The target is a recombinase domain-containing protein from Desulfobacteraceae bacterium IS3.

Target sequence: MTEKRTDILLDDIKNNLLKIKEYRDMGIPVRKLREYTLPIKNDLKEWILDQRSQNISYQKIEAKLHQEGVLTLSGKRKWDSRTICKIEKGKVLK

Starting minibinder sequence: MSLEELMETAIQLDFAMRRGDRVSRRRVRQVERAIEEALERNPGNRHQLEFLLRIVRRILRALA

A model of the two together, with the target as the first chain:
């Protein structure tokens, strides 16, 4: 994946998670948003795998997500490395 | 259409646009009119309906 495509992918992920948060804040039930969050989780996995292939640590990935203002799948501002690792491995979150 | 149905439909259309899926301009205009009709009744959901209307109108501009 080229560096330019990696930056575009992260920006797309950020914007989609902001949209999910907007819908959640307007009162749409989480269960109705799951269909739309799964593709975003898959895009996150792709982005994380690309970073890890470049030997970037989970801590640095976490810092980058915070720096860019990328929300978590649940709409929170704080990431942790365990969640990043779970997404990379394709494991169920929470 | 109820507020819940309008929300679900608008969300479906918005994410379909972001995925690059085909989105019918006619269907989006039908949803726009339904939201406008709901606003004319002046329901307690004005804030939510105005938000949905902005989303749908942005989709229409992208389809133009």
């Amino acid at each position: 994946m080229t560096e330019k495509r990696t930056d575009i992918l992260l920006d797309d992920i950020k914007n989609n998670l902001l949209k999910i948060k907007e819908y959640r804040d307007m009162g749409i039930p989480v269960r109705k948003l799951r269909e739309y969050t799964l593709p975003i989780k898959n895009d996150l996995k792709e982005w994380i795998l690309d970073q890890r292939s470049q030997n970037i640590s989970y801590q640095k990935i976490e810092a980058k997500l915070h720096q860019e203002g990328v929300l978590t799948l649940s709409g929170k501002r704080k990431w942790d490395s365990r969640t990043i690792c779970k997404i990379e491995k394709g494991k169920v979150l929470k | 259409m109820s507020l819940e149905e309008l929300m679900e439909t608008a969300i479906q259309l918005d994410f379909a646009m972001r995925r690059g899926d085909r989105v019918s301009r006619r269907r989006v205009r039908q949803v726009e009119r339904a939201i406008e009709e709901a606003l004319e009744r002046n329901p307690g959901n004005r804030h939510q309906l105005e938000f949905l209307l902005r989303i749908v109108r942005r989709i229409l501009r992208a389809l133009a």

All structures here are predicted, and every effect on binding is computed from them rather than measured.

The first candidate swaps the binder's Phe15 to Gln, and predicted binding goes down. Phe15, on the binder's first helix, lies against the target's Asn16, Lys19, Ile20, Tyr23 and Tyr36. With Gln, the model cannot place the binder reliably. A flexible amide is probably a poor substitute for a ring on this largely nonpolar patch. The starting design remains the reference, the best design so far.

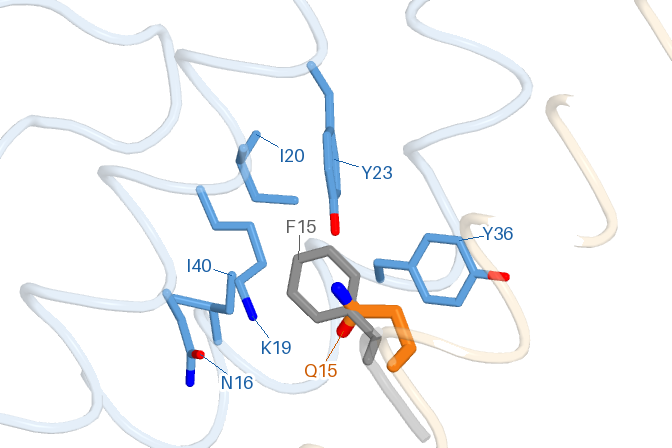
Phe15 to Gln near the target's Ile20, Tyr23 and Tyr36, with the old side chain gray, the new one orange and target residues blue. Here and below, any dashes link polar atoms that lie close in one sampled model; the text goes by what most predictions agree on, which may be fewer bonds.

Swapping Asp14 to Trp and Gln48 to Trp is a predicted loss for binding. In the reference, Asp14 on the first helix touches the target's Lys19 and hydrogen-bonds to its Tyr23, while Gln48 on the third helix grazes its Met26. No dependable pose emerges. Bulky rings may crowd the interface, but either swap could be responsible.

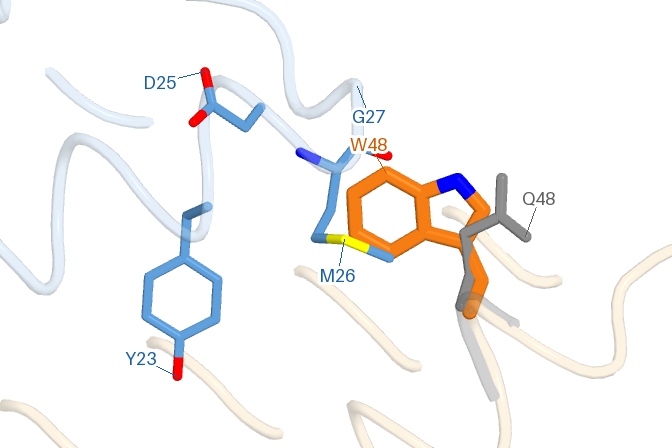
Gln48 to Trp, laid onto the earlier pose, near the target's Tyr23 and Met26.

With Ile11 to Val, the binder likely ranks alongside the reference. This first-helix position keeps the target's Tyr23, Ile28 and Tyr36 but no longer reaches its Leu33, and the binder's Gln48 gains a hydrogen bond to the target backbone at Met26. A smaller nonpolar side chain seems tolerable, though the swap is not kept.

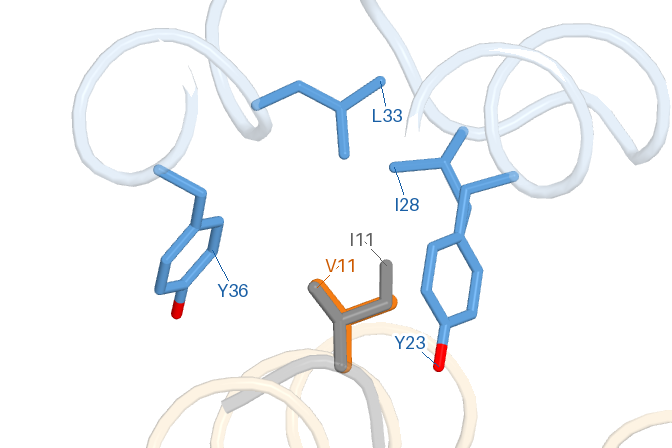
Ile11 to Val among the target's Tyr23, Ile28, Leu33 and Tyr36.

Where Phe15 to Leu and Arg18 to Lys are made, predicted affinity slips. Arg18, a helical turn beyond Phe15, hydrogen-bonds to the target's Asn16 in the reference. The candidate has no convincing placement. Leu preserves nonpolar character and Lys preserves charge, so shape may matter, although their effects cannot be separated.

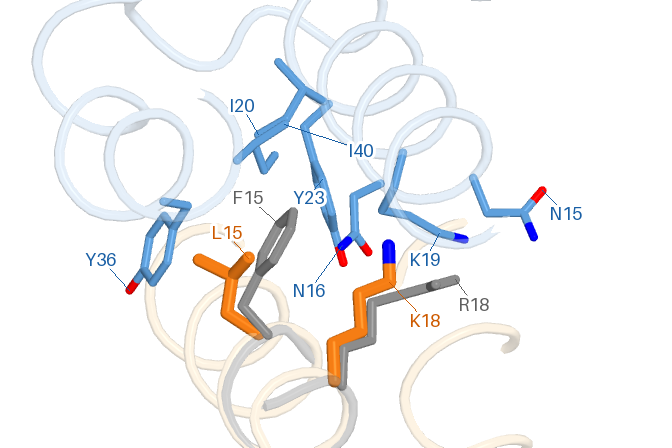
Phe15 to Leu and Arg18 to Lys, laid onto the earlier pose, near the target's Asn16, Lys19 and Tyr36.

Next come Glu4 to Met and Phe15 to Glu: predicted binding goes down, and the pose is again uncertain. Met cannot keep the salt bridge from Glu4, early in the first helix, to the target's Lys32. Glu puts a charge where the ring sat. Given the result with Gln, losing the ring may be explanation enough.

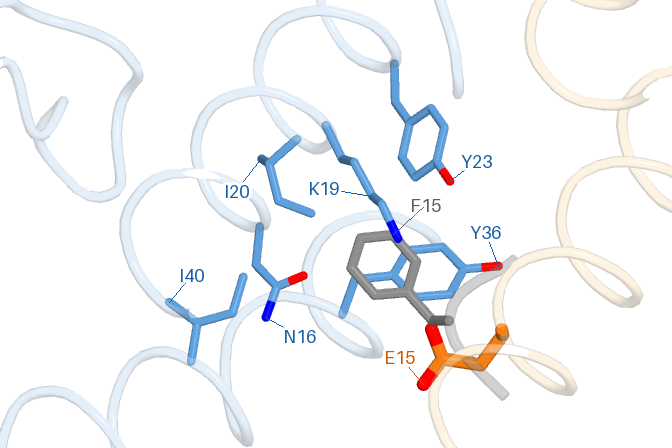
Phe15 to Glu near the target's Lys19, Ile20, Tyr23 and Tyr36.

Arg18 to Ser is a large predicted gain for binding. Ser keeps a hydrogen bond to the target's Asn16 and adds one to its Lys19. On the third helix, the binder's Arg58 trades an unfavorable approach to Lys19 for a salt bridge with the target's Glu22. Replacing a long cation with a small hydroxyl group plausibly eases repulsion around the lysine. This candidate becomes the reference.

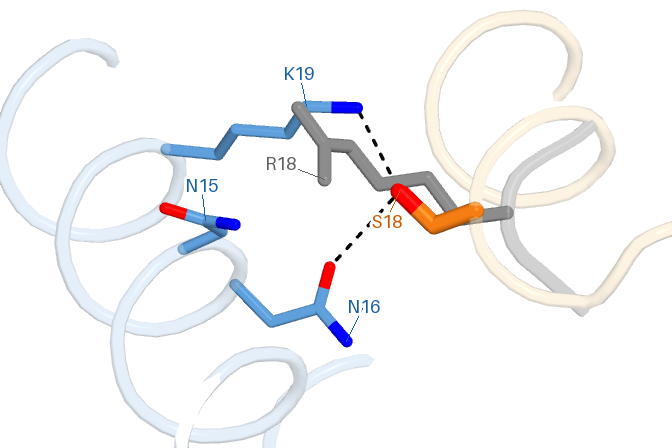
Arg18 to Ser beside the target's Asn15, Asn16 and Lys19.

With His47 to Glu and Arg58 to Glu, both on the third helix, the binder likely ranks below the reference. Position 47 still touches the target's Met26, but Glu58 loses the salt bridge to its Glu22, and the binder's Ile55 leaves the target's Tyr23. The charge reversal is the natural suspect, though it is not tested alone.

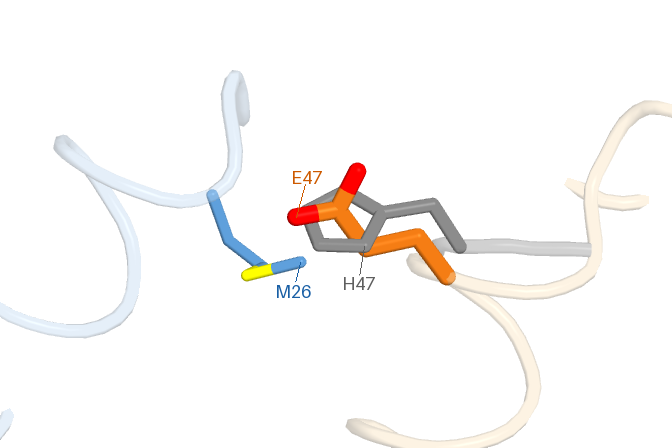
His47 to Glu beside the target's Met26.

Where Ala10 to Asn and Ile11 to Met are made, predicted affinity climbs. Ala10 had no lasting contact, whereas Asn brushes the target's Tyr23. Met covers the target's Tyr23, Ile28 and Tyr36, as Ile did, and the binder's Ile55 loses Tyr23. Flexible Met may fit more comfortably, but the contacts credit neither swap clearly. Both enter the reference.

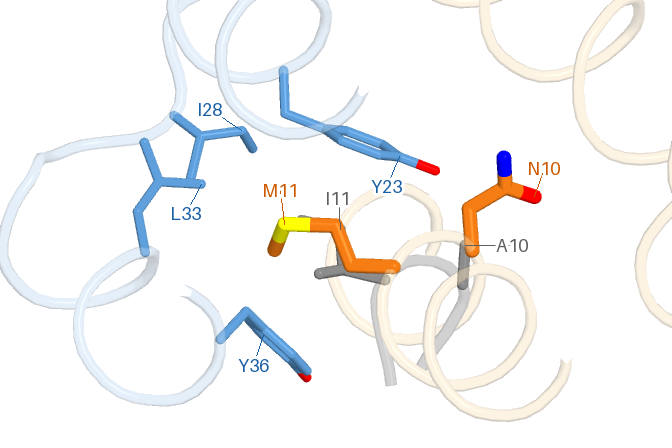
Ile11 to Met and Ala10 to Asn near the target's Tyr23, Ile28 and Tyr36.

For Asp14 to Arg, predicted binding stays put. Asp14 has a salt bridge with the target's Lys19 and hydrogen bonds to Lys19 and Tyr23. Arg gives these up, still lies against both residues, and pairs with the target's Glu22, which the binder's Arg58 releases. The binder's Asn10 now hydrogen-bonds to Tyr23. Gains and losses apparently cancel, and Asp stays.

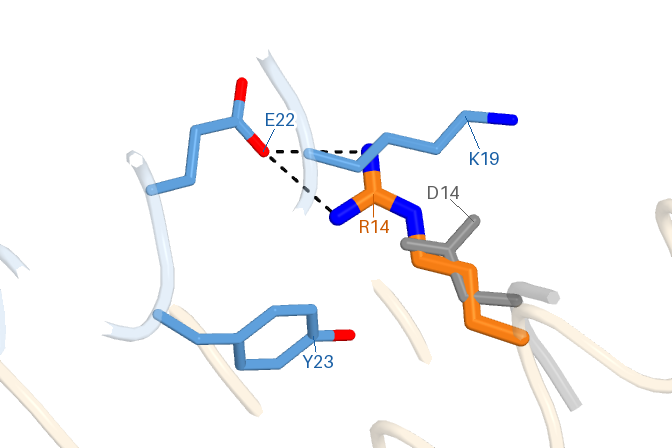
Asp14 to Arg beside the target's Lys19, Glu22 and Tyr23.

Swapping Glu8 to Ile and Gln48 to Asn is a predicted loss for binding. On the first helix, Glu8's salt bridge to the target's Lys32 becomes simple packing. Asn48 still touches the target's Met26, which gains the binder's Met7 and Leu52 as neighbors but loses His47. Added packing may not repay the lost charge pair, or the shorter amide may be at fault.

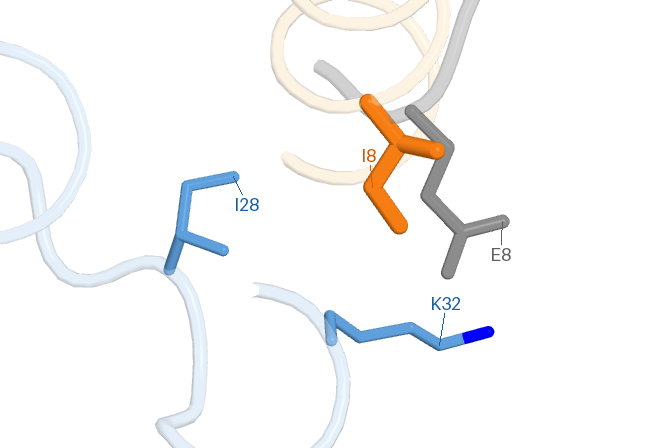
Glu8 to Ile near the target's Ile28 and Lys32.

With Met7 to Gly and Gln48 to Asn, the binder likely ranks far below the reference. Met7, on the first helix, rests on Ile28 in a target loop, which Gly hardly reaches. Asn48 hydrogen-bonds to the target backbone at Met26, but the binder's Ser18, His47 and Arg58 lose their links to the target's Asn16, Met26 and Glu22, respectively. Such scattered losses suggest a shifted binder.

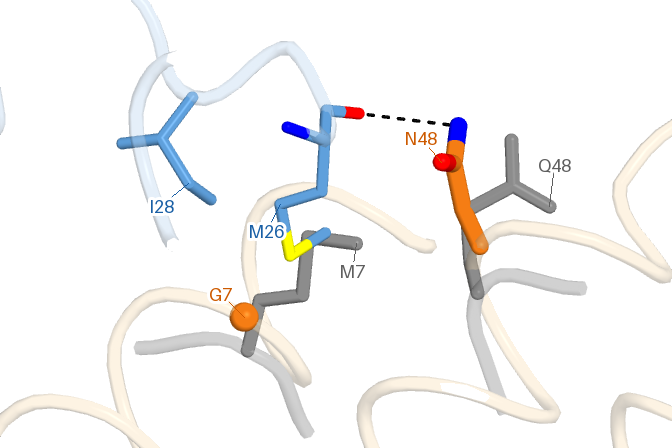
Met7 to Gly and Gln48 to Asn near the target's Met26 and Ile28.

Where Met7 to Gly and Asp14 to Arg are made, predicted affinity is preserved. Gly again only skims the target's Ile28, and Arg again pairs with its Glu22. The binder's Met11 trades Ile28 for the target's Leu33, while Glu4 gives up its bridge to the target's Lys32 and meets Pro29. The first helix seems able to resettle. Neither swap is kept.

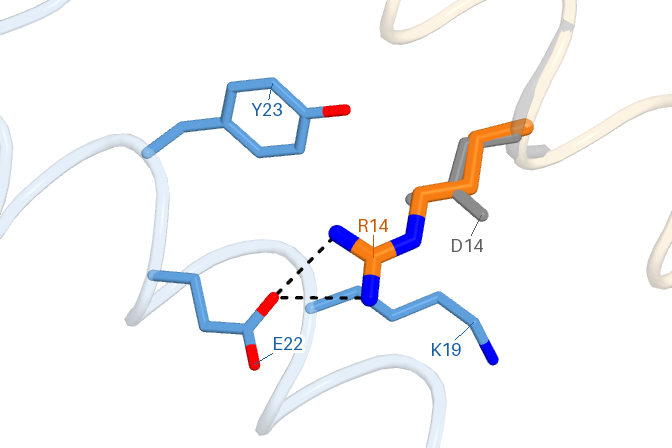
Asp14 to Arg near the target's Lys19, Glu22 and Tyr23.

For Met11 to Tyr with Phe15 to Leu, predicted binding goes down sharply. Tyr11 reaches the target's Ile20 instead of Ile28, and Leu15 holds no stable contact. The binder's Asp14 and Glu4 also lose interactions. A ring at 11 apparently cannot make up for the one removed at 15, and may itself disturb the fit.

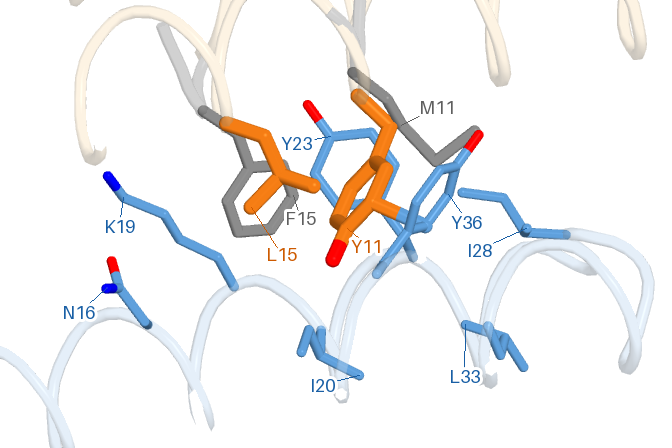
Met11 to Tyr and Phe15 to Leu near the target's Ile20, Tyr23, Ile28 and Tyr36.

Swapping Met11 to Gln and Gln48 to Tyr is a large predicted loss for binding. Gln11 keeps the target's Tyr23 and Tyr36 but loses its Ile28, while Tyr48 moves from the target's Met26 to Ile28. An amide at 11 may be costly to bury where nonpolar side chains have served, though Tyr48 could share the blame.

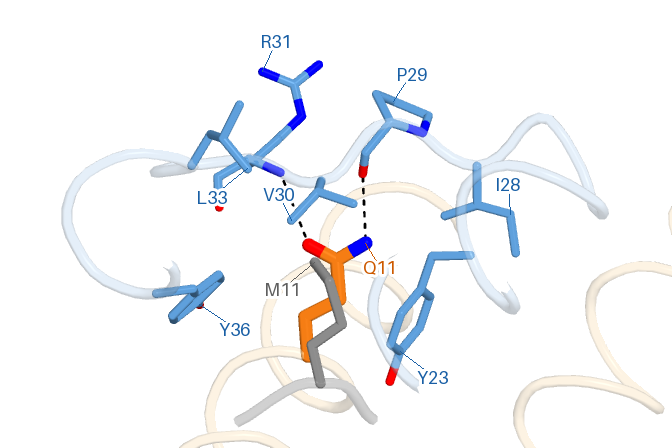
Met11 to Gln among the target's Tyr23, Ile28, Leu33 and Tyr36.

With Gln12 to Val, the binder likely ranks below the reference. Either side chain only grazes the target's Tyr36, and the binder's Gln48 even gains a hydrogen bond to the target backbone at Met26. The contacts do not explain the drop. Val's low helix propensity might matter here, in the middle of the first helix.

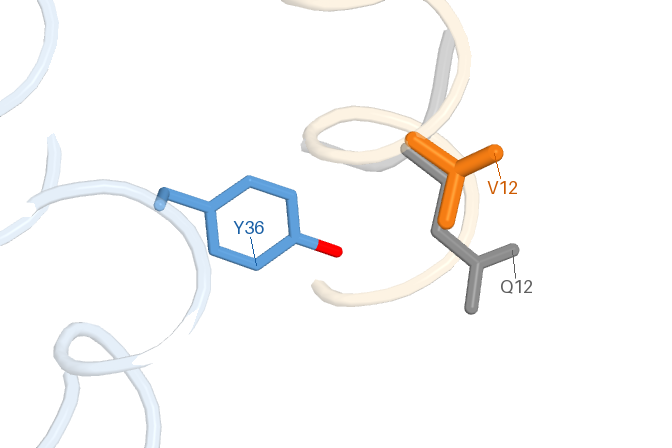
Gln12 to Val beside the target's Tyr36.

Where Ser18 to His and Gln48 to Asp are made, predicted affinity slips a long way. His hydrogen-bonds to the target's Asn16 and Asp43 but abandons its Lys19, and Asp48 stays on the target's Met26. Despite new contacts elsewhere, the binder's Asp14 loses hydrogen bonds to Lys19 and Tyr23. The larger residue at 18 may displace it, though the new charge at 48 could also hurt.

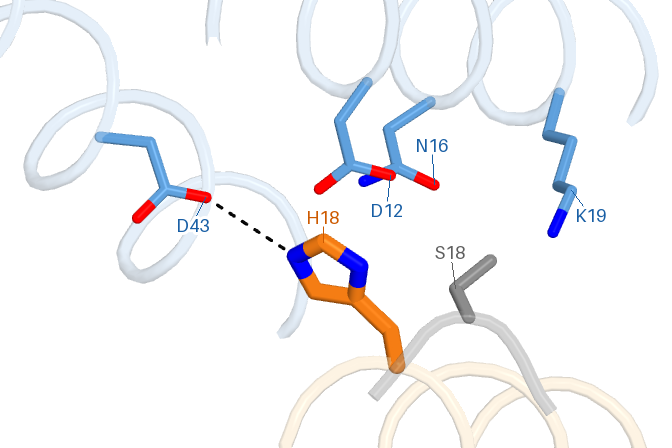
Ser18 to His near the target's Asn16, Lys19 and Asp43.

For Asn10 to Lys with Gln48 to Met, predicted binding goes down steeply. The original amides sit at the target's Tyr23 and Met26, respectively. The candidate yields no trustworthy pose, so the cause is unclear. Extra positive charge facing a lysine-rich target is one possibility.

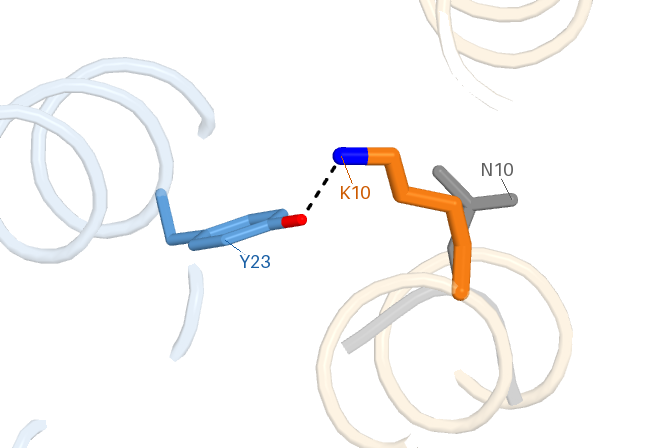
Asn10 to Lys beside the target's Tyr23.

Met7 to Gly alone is predicted to be binding-neutral. Packing on the target's Ile28 fades, but the binder's Leu3 and Glu4 meet the target's Pro29, and Glu4 switches its salt bridge from Lys32 to Arg31. Met7 stays but looks dispensable, which points to Asn48, or the combination, as the trouble when those swaps were paired.

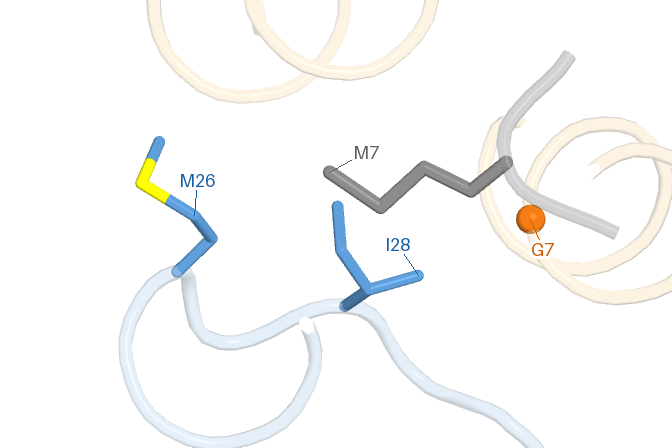
Met7 to Gly near the target's Met26 and Ile28.

With Glu4 to Ser and Asp14 to Asn, the binder likely ranks above the reference. Ser4 merely brushes the target's Lys32. Asn14 hydrogen-bonds to the target's Lys19 and Tyr23, and the binder's Asn10 gains a hydrogen bond to Tyr23. Both positions give up salt bridges, so a neutral hydrogen-bond network may suit this surface better, although neither swap is isolated. Both are kept.

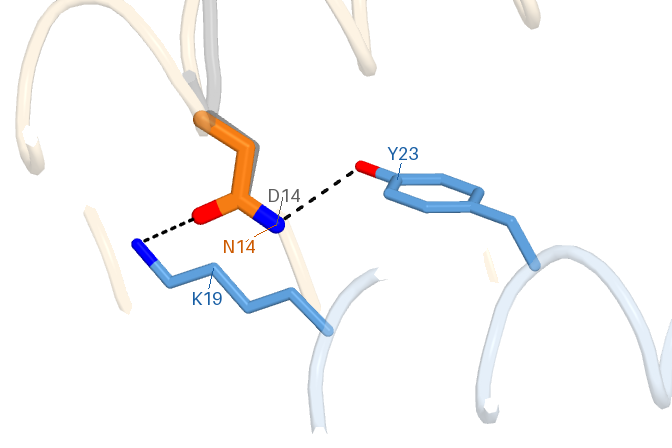
Asp14 to Asn beside the target's Lys19 and Tyr23.

That candidate is the best overall, with a confidently modelled interface and predicted binding far above the start. It carries Glu4 to Ser, Ala10 to Asn, Ile11 to Met, Asp14 to Asn and Arg18 to Ser.

Final sequence: MSLSELMETNMQLNFAMSRGDRVSRRRVRQVERAIEEALERNPGNRHQLEFLLRIVRRILRALA

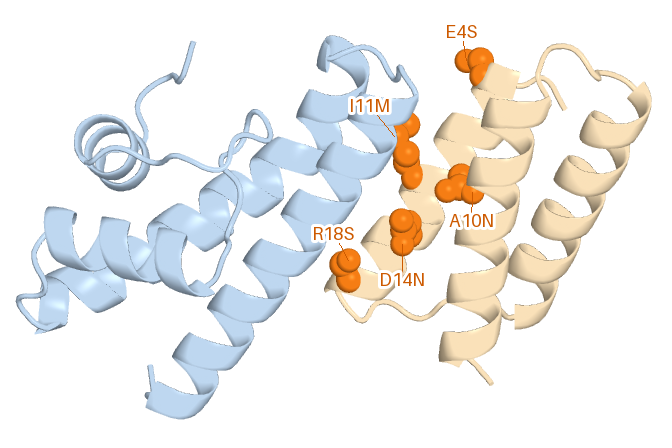
The final complex, with the target pale blue, the binder pale orange and side chains that differ from the start as orange spheres.

The predictions favor a nonpolar center on the binder's first helix: Phe15 against the target's Ile20, Tyr23 and Tyr36, and an aliphatic residue such as Met at 11, reaching its Ile28. Around this they favor compact, neutral hydrogen bonders, with Ser18 at the target's Asn16 and Lys19, Asn14 at Lys19 and Tyr23, and Asn10 at Tyr23. Ser18 has the clearest support as a single swap. On the binder's third helix, His47, Gln48 and Phe51 cover the target's Met26, and Arg58 supplies a positive partner for its Glu22. The binder's Met7 and the salt bridge from position 4 appear optional.

The predictions disfavor replacing Phe15, placing Arg at 18, or putting Val at 12. On the weaker evidence of paired swaps, they also argue against Gln or Tyr at 11, His at 18, an acid at 58 and any of the tested replacements for Gln48.